# Minibinder mutations against a DUF4157 domain-containing protein

Target, a DUF4157 domain-containing protein from Actinomycetes: MDDVRPIGGGRLTAPQQLRRLGNWANLSTPVGLLIARIGRADVQRGPRGLVLADGYRLGFPIAGAFTVGNVVITARSWPDLLATSPNLLRHEERHSWQYLACLGLPFFGLYAAAMGWSWLRTGDLARANVFERAAGLADGGYL

Starting binder: SPRLRRLRREAERIFRRLARAKGVEEEAERSYERFRERNGDGDDEDSVLQLLVFVFVFFFVPAA

In silico complex, binder last:
């Protein structure tokens, strides 16, 4: 007899609570919610204090997702995406920790710089990007 | 509005220039075409804001 865990259930761990509150305080989550609103995405509560948005209409990324603070946004449907690419949310959740560690809004500049560094080293925006390597290149679909 | 039209043109010029500089012109063109299909090419405040958000996410936000 196997238990079925409720989606989005359970208590947040202390680090997860810190991430949720910290990314609100450092403004990355508010910016993510604003981006989702402008992109006309449907917002819902996600696991582990994340916020999931789907139906994003602004054309990029085409098939995956992106993260701003605790908000993870996709043009697709989260039920469909979790069924077909189960490690993608894990990858994007690691970016949520990176927003916390980099104090929110400064992360945008740090990520852009890391993307440029990866381009100079490899000709690819992700392979030597320290933030994408830390989030798991395979889980993000970069391999 | 003449100001919004200028801002839209400048944002598109910057987007293409940065995409060329980073060697991602094909992905950028595919993404921009999809943006246009779903959101149009208006010069009102909402349309220009959507374009600016599109450009910002493309270059500054981790995406998979």
């Amino acid at each position: 007899m196997d238990d079925v865990r409720p989606i989005g259930g359970g208590r947040l761990t202390a680090p997860q609570q810190l991430r949720r509150l910290g990314n609100w305080a450092n403004l990355s989550t508010p910016v993510g919610l604003l981006i989702a609103r402008i992109g006309r995405a449907d917002v819902q509560r996600g696991p582990r204090g994340l916020v999931l948005a789907d139906g994003y209409r602004l054309g990029f990324p085409i098939a995956g997702a992106f993260t701003v603070g605790n908000v993870v946004i996709t043009a697709r449907s989260w039920p469909d995406l979790l069924a077909t690419s189960p490690n993608l949310l894990r990858h994007e959740e690691r970016h949520s920790w990176q927003y916390l560690a980099c104090l929110g809004l400064p992360f945008f500049g740090l990520y852009a710089a890391a993307m440029g560094w990866s381009w100079l080293r490899t000709g690819d925006l992700a392979r030597a990007n320290v933030f994408e390597r830390a989030a798991g290149l395979a889980d993000g679909g970069y391999l | 509005s003449p100001r919004l039209r200028r801002l839209r043109r400048e944002a598109e010029r910057i987007f293409r220039r940065l995409a060329r500089a980073k060697g991602v012109e094909e992905e950028a063109e595919r993404s921009y075409e999809r943006f246009r299909e779903r959101n149009g090419d208006g010069d009102d405040e909402d349309s220009v804001l959507q374009l600016l958000v599109f450009v910002f996410v493309f270059f500054f936000v981790p995406a998979a």

The site is largely hydrophobic. Binder helix 2 runs beside a target loop containing R57, L58, G59 and F60. Helix 3 lies against that loop and target I35, I38 and F108. The binder's C-terminal tail reaches a pocket lined by target F66, H95, Y99, F107 and Y111.

All structures are models, and every binding outcome is a prediction from them, not a measurement. Each mutant is compared with the baseline, the best design so far. Mutations always refer to the binder.

## Q50Y + F58I

In helix 3, Q50 touches target L58 and F58 rests on target F60. Predicted affinity is much lower. Y50 adds contact with target I38, while I58 leaves target F60 for P61. Losing an aromatic pairing may cost more than the tyrosine adds.

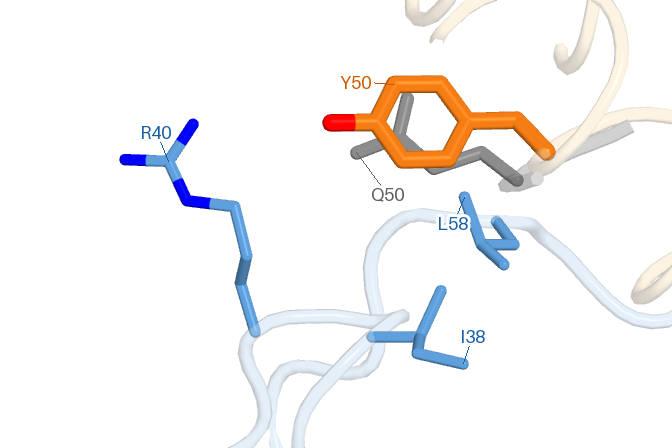
Q50Y beside target I38, R40 and L58, with the old side chain gray, the new one orange and target residues blue. Each close-up shows one of several predicted models, with close polar atoms joined by dashes; the description keeps to bonds found in a majority of the models.

## K22M + V61W

K22 in helix 1 only grazes the target around M115 and W119, while tail residue V61 nestles against target F66, V68 and F108. The mutant underperforms badly in silico. No reliable binding mode emerges, possibly because tryptophan is too large for the valine's space.

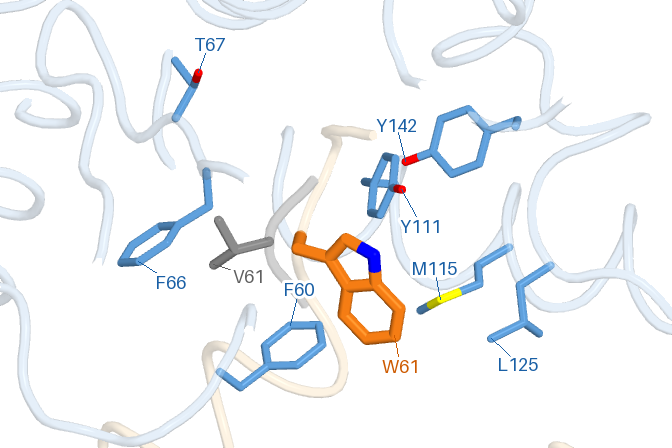
V61W superposed on the baseline pose, near target F60, F66, Y111 and M115.

## F56E + F58A

These helix 3 phenylalanines meet target I35 and F108 (F56) and target F60 (F58). Replacing them is predicted to be strongly deleterious. E56 finds no stable partner, and A58 touches target P61 instead of F60. A carboxylate and a methyl group probably cover this greasy surface poorly.

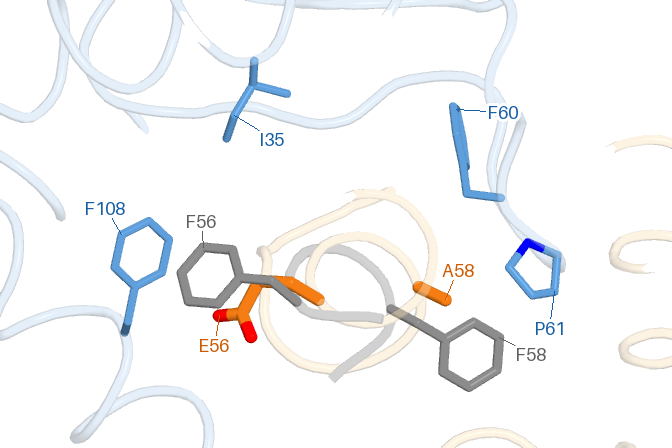
F56E + F58A with target I35, F60, P61 and F108.

## F54W + P62Y

F54 in helix 3 leans on target F60. Tail residue P62 sits among target H95, Y99, F107 and Y111 and makes a backbone hydrogen bond to target T67. Predicted affinity is far lower, and the complex cannot be modelled with confidence. Tyrosine may overfill the pocket, though the larger ring at 54 could also interfere.

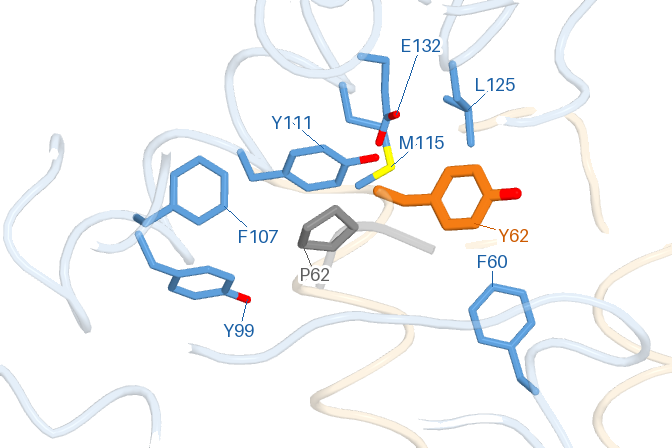
P62Y superposed on the baseline pose, among target Y99, F107 and Y111.

## F54Y + F58L

Binder F54 and F58 both contact target F60. This pair underperforms by a wide margin in silico. Y54 moves to target L58 and G59, and L58 of the binder to target P61. Neither stays on the target's ring, suggesting that similar hydrophobic side chains are not interchangeable here.

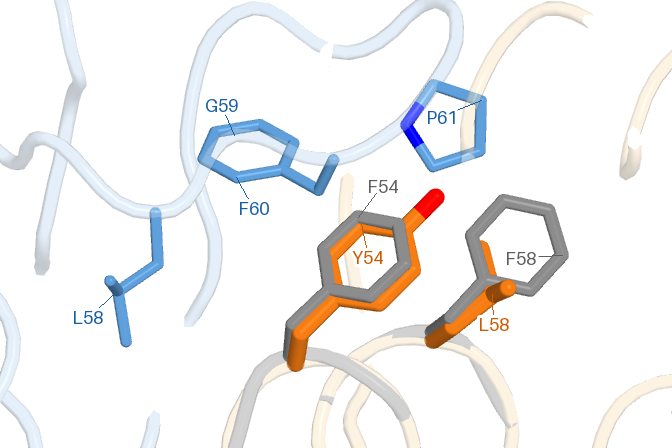
F54Y + F58L along target L58, G59, F60 and P61.

## F58Y + F60Q

Binder F58 touches target F60, while the binder's own F60, at the base of the tail, covers target F108 and A112. The combination is predicted to be highly deleterious. The binder's placement becomes uncertain, perhaps because a polar amide cannot replace a ring on that nonpolar patch.

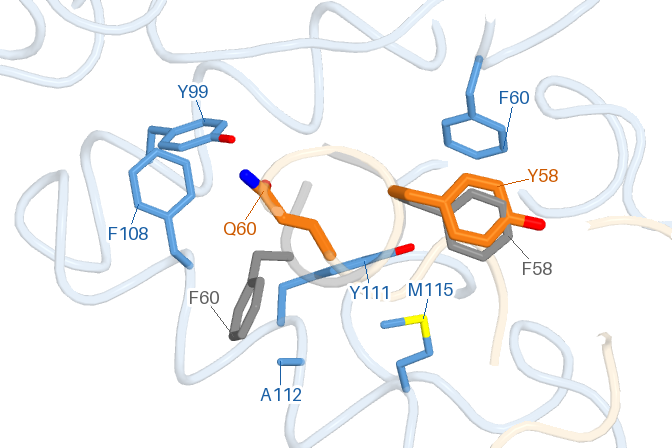
F58Y + F60Q superposed on the baseline pose, near target F60, F108 and A112.

## A21R + F58Y

A21 in helix 1 brushes target W119, and F58 lies on target F60. Predicted affinity is lower. R21 makes no lasting contact, and Y58 keeps its aromatic partner, so the contacts do not clearly explain the drop. It is milder than with F58Y + F60Q, hinting that F60Q does additional harm.

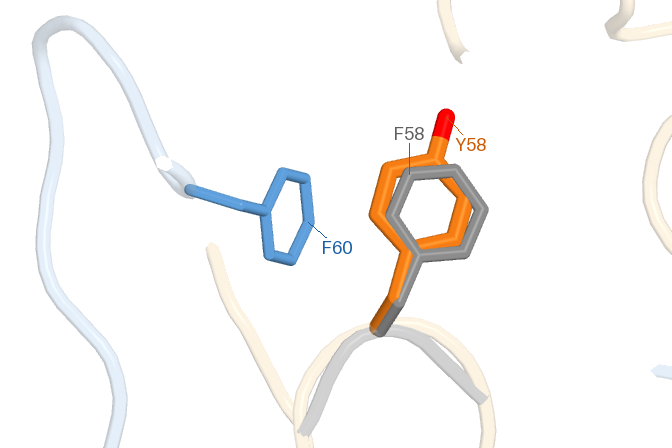
F58Y next to target F60.

## E27N + R34Y

In helix 2, E27 skims target F60 and R34 lies along target G59 and I62. The mutant underperforms in silico. Y34 keeps both partners, N27 grazes target L125, and binder S31 loses target F60. These small shifts offer no clear cause.

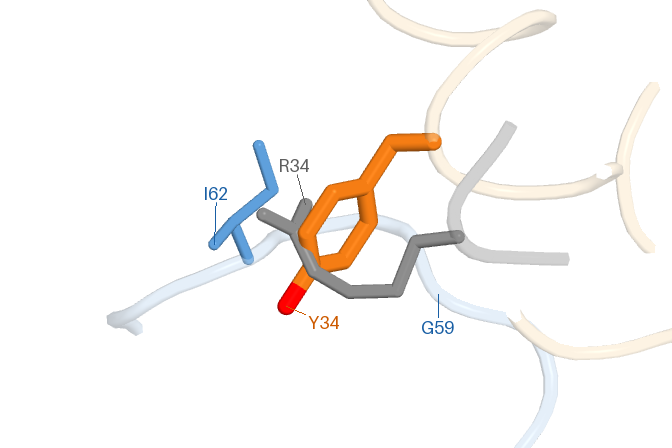
R34Y beside target G59 and I62.

## F54L + A63S

F54 contacts target F60. Tail residue A63 tucks against target F60, P61 and F66, with a backbone hydrogen bond to target Y142. Predicted affinity is much lower. L54 slips to target G59, and S63 retains only target F66 and Y142. Both positions let go of target F60, a plausible source of the loss.

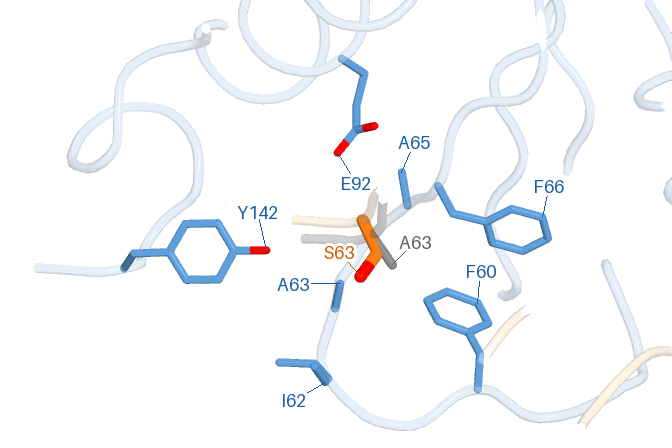
A63S with target F60, F66 and Y142.

## S31K + R34M

On helix 2, S31 touches target F60 and R34 touches target G59 and I62. The changes are predicted to be deleterious. K31 hydrogen-bonds to the backbone of target F60, but M34 has no consistent partner, and binder F54, V57 and A63 all lose that ring. The new bond may come at the expense of hydrophobic packing.

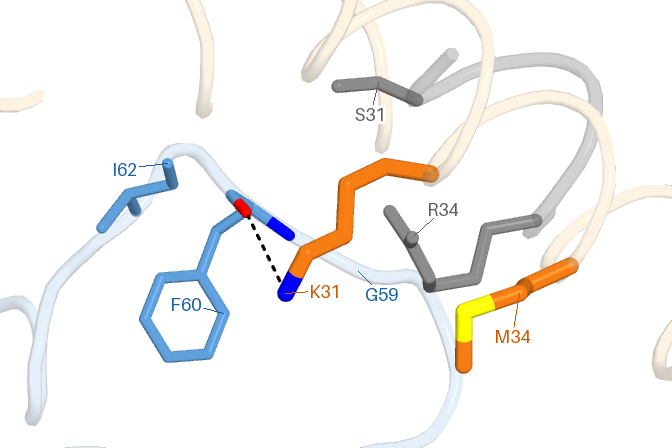
S31K + R34M beside target G59, F60 and I62.

## A21V + F60L

A21 lies at the edge of target W119, and binder F60 covers target F108 and A112. In silico, the mutant underperforms severely. V21 remains marginal, and L60 only grazes target F108, Y111 and A112. Leucine seems unable to fill the space as the flat ring does.

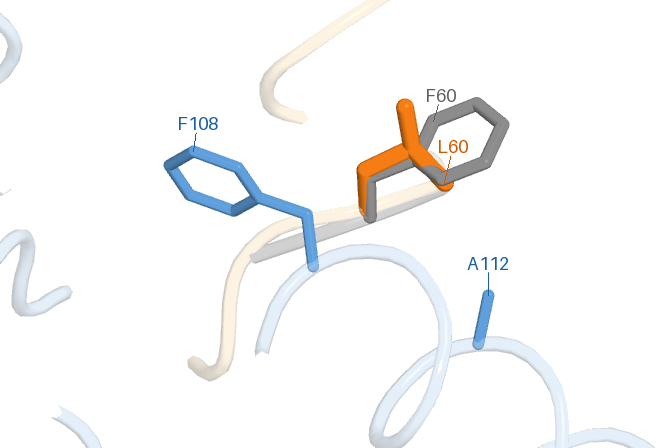
F60L facing target F108 and A112.

## V61L + A63L

In the tail, V61 meets target F66, V68 and F108, and A63 meets target F60, P61, F66 and Y142. Predicted affinity is far lower. L61 keeps the same partners, but L63 trades all of its own, including the hydrogen bond, for target I62. The tail probably lacks room for the added bulk.

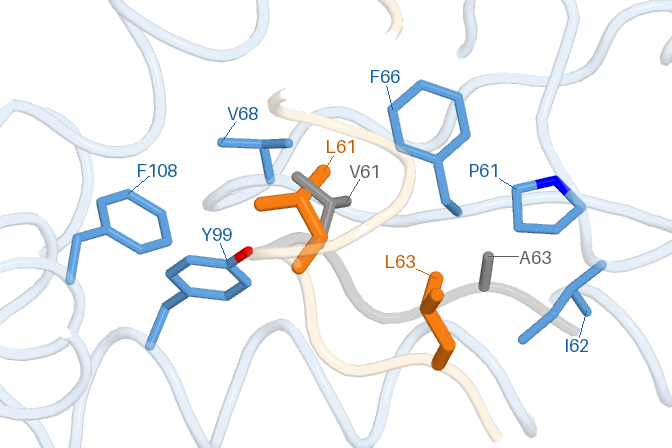
V61L + A63L with the old binder superposed on the new pose, near target I62, F66, V68 and F108.

## Q50E + F60R

Q50 rests on target L58, and binder F60 on target F108 and A112. The two charges are predicted to be strongly deleterious. No dependable pose results. Burying arginine against a nonpolar patch would be costly, although the glutamate's share is unknown.

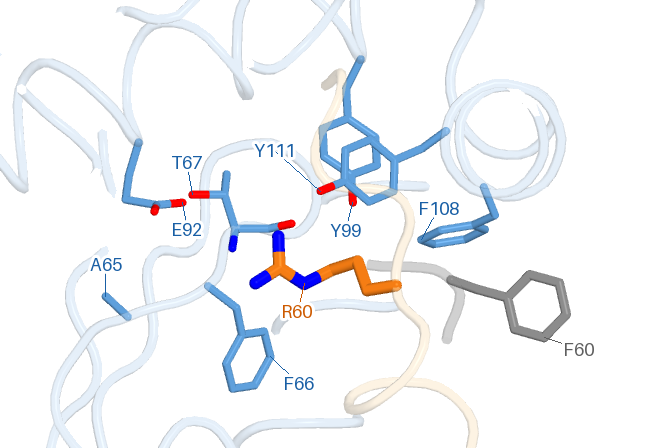
F60R superposed on the baseline pose, near target F66, Y99, F108 and Y111.

## V24T + F56Y

V24 in helix 2 touches target L125, and F56 spans target I35 and F108. Predicted affinity is lower. T24 disengages, Y56 keeps only target F108, and binder P62 loses its bond to target T67. The added hydroxyls may disturb nonpolar packing enough to unsettle the tail.

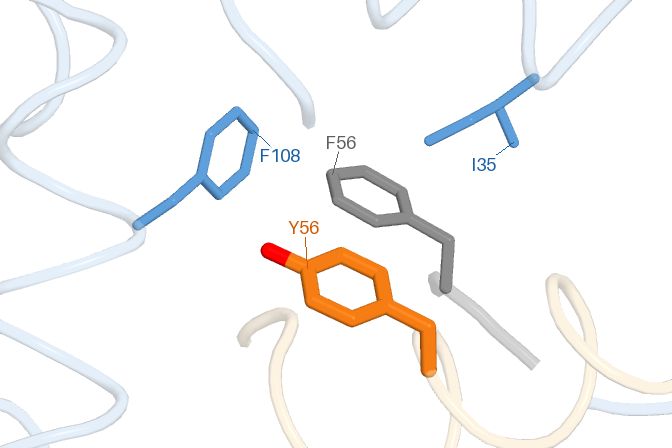
F56Y with target I35 and F108.

## R34N + Q50R

R34 lies along target G59 and I62, and Q50 touches target L58. This mutant outperforms the baseline in silico and replaces it, so both mutations carry forward. N34 hydrogen-bonds to the backbone of target G59. R50 keeps target L58 and also lies against target R40, despite their like charges. The new bond or the longer side chain's packing could account for the gain.

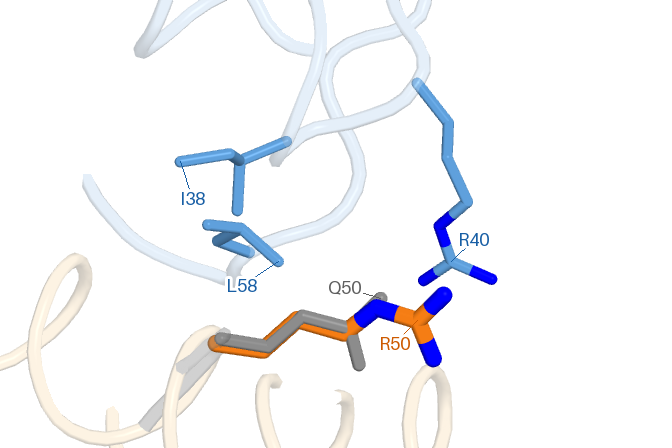
Q50R with target I38, R40 and L58.

## A21W + N39Y

A21 is barely in reach of target W119, while N39 in helix 2 hydrogen-bonds to target R40 and the backbone of target R57. Predicted affinity is much lower. W21 finds no steady partner. Y39 keeps the backbone bond and contacts target R57 and L58, but the R40 bond disappears, as does binder N34's hold on target G59. The ring may push helix 2 out of place.

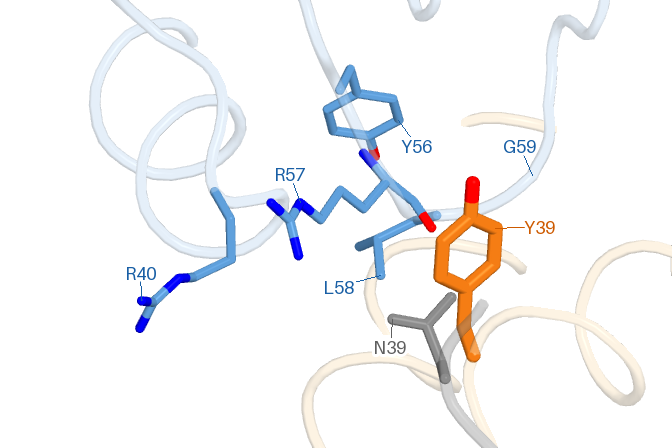
N39Y among target R40, R57, L58 and G59.

## F54L + P62L

F54 sits on target F60, and P62 occupies the aromatic pocket beside target T67. The double leucine mutant is predicted to be highly deleterious, and its binding mode is unresolved. As with P62Y, losing proline may free the tail from a useful shape, but both of those mutants also alter F54.

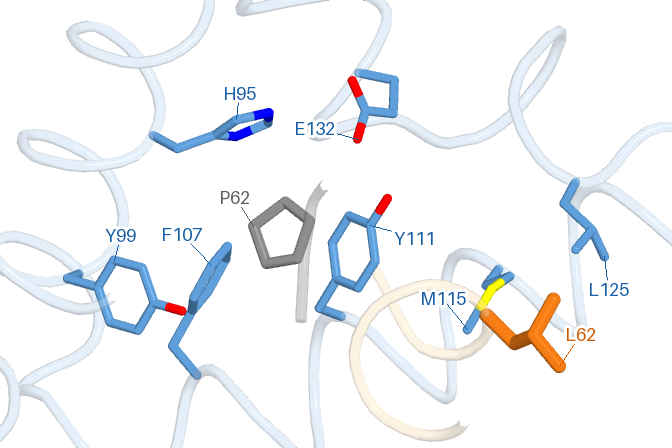
P62L superposed on the baseline pose, among target H95, Y99, F107 and Y111.

## A21R + N34R

A21 grazes target W119, and N34 bonds to the backbone of target G59. The pair is predicted to be neutral, and the baseline stays. R21 gains a backbone hydrogen bond with target W119, and R34 returns to target G59 and I62. This hints that Q50R drives the earlier gain, unless A21R offsets the loss of N34.

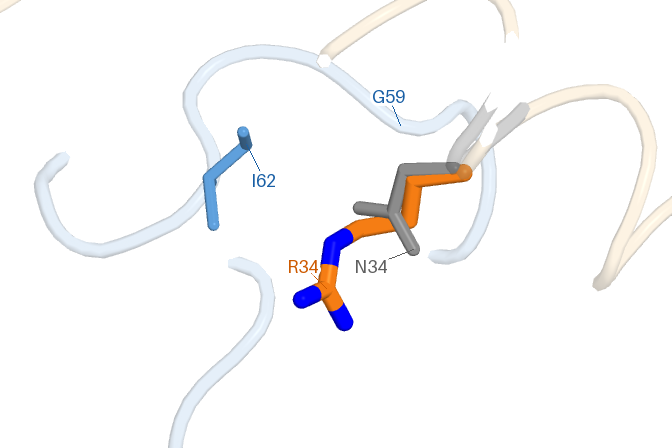
N34R beside target G59 and I62.

## S31A + V61P

S31 touches target F60, and V61 contacts target F66, V68 and F108. Predicted affinity is higher, and both mutations join the baseline. A31 only brushes target F60, while binder P61 now meets target F60 and M115.

The pose shifts, and the tail slides by about one residue. Binder P62 takes over target F66 and V68, A63 inherits the pocket and the bond to target T67, and A64 bonds to target Y142. Consecutive prolines may stiffen the tail in this arrangement, though S31A could contribute too.

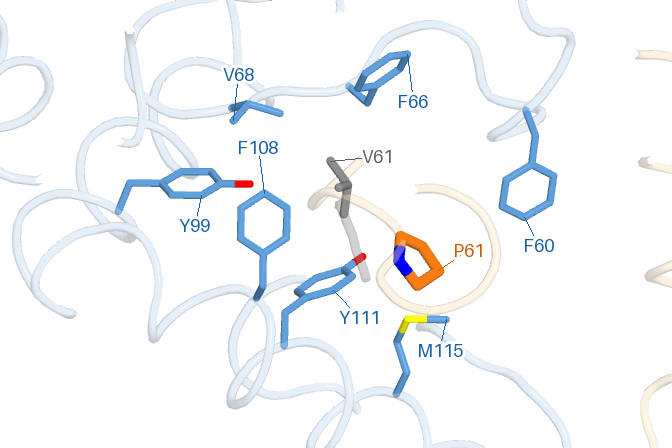
V61P with target F60, F66, V68, F108 and M115.

## Final design

The best design carries S31A + R34N + Q50R + V61P: SPRLRRLRREAERIFRRLARAKGVEEEAERAYENFRERNGDGDDEDSVLRLLVFVFVFFFPPAA

Its predicted affinity is far higher than the starting binder's, and its interface is modelled with confidence.

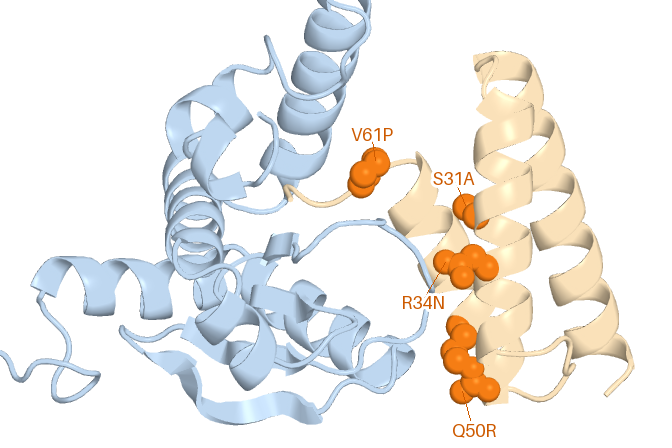
The final complex, with the target pale blue, the binder pale orange and the mutated side chains as orange spheres.

## What this target wants

The predictions favor a hydrophobic helix 3, with binder F54 and F58 on target F60, and L49, V53 and V57 covering the patch around target I35, I38 and L58. Binder F35 adds to the packing on target L58. At the rim, they favor N39 for hydrogen bonds to target R40 and R57, and arginine at 50. Position 34 appears to accept asparagine or arginine.

In the tail, the models prefer compact residues: prolines at 61 and 62, then alanines whose backbones bond to target T67, H91, E132 and Y142.

They disfavor bulky residues at 61 to 63, a ring at 39, and replacing the phenylalanines at 54, 56, 58 or 60, although F56 and F60 of the binder are no longer clear contacts in the final pose. Every mutant changes two positions, so these preferences for individual residues remain inferences.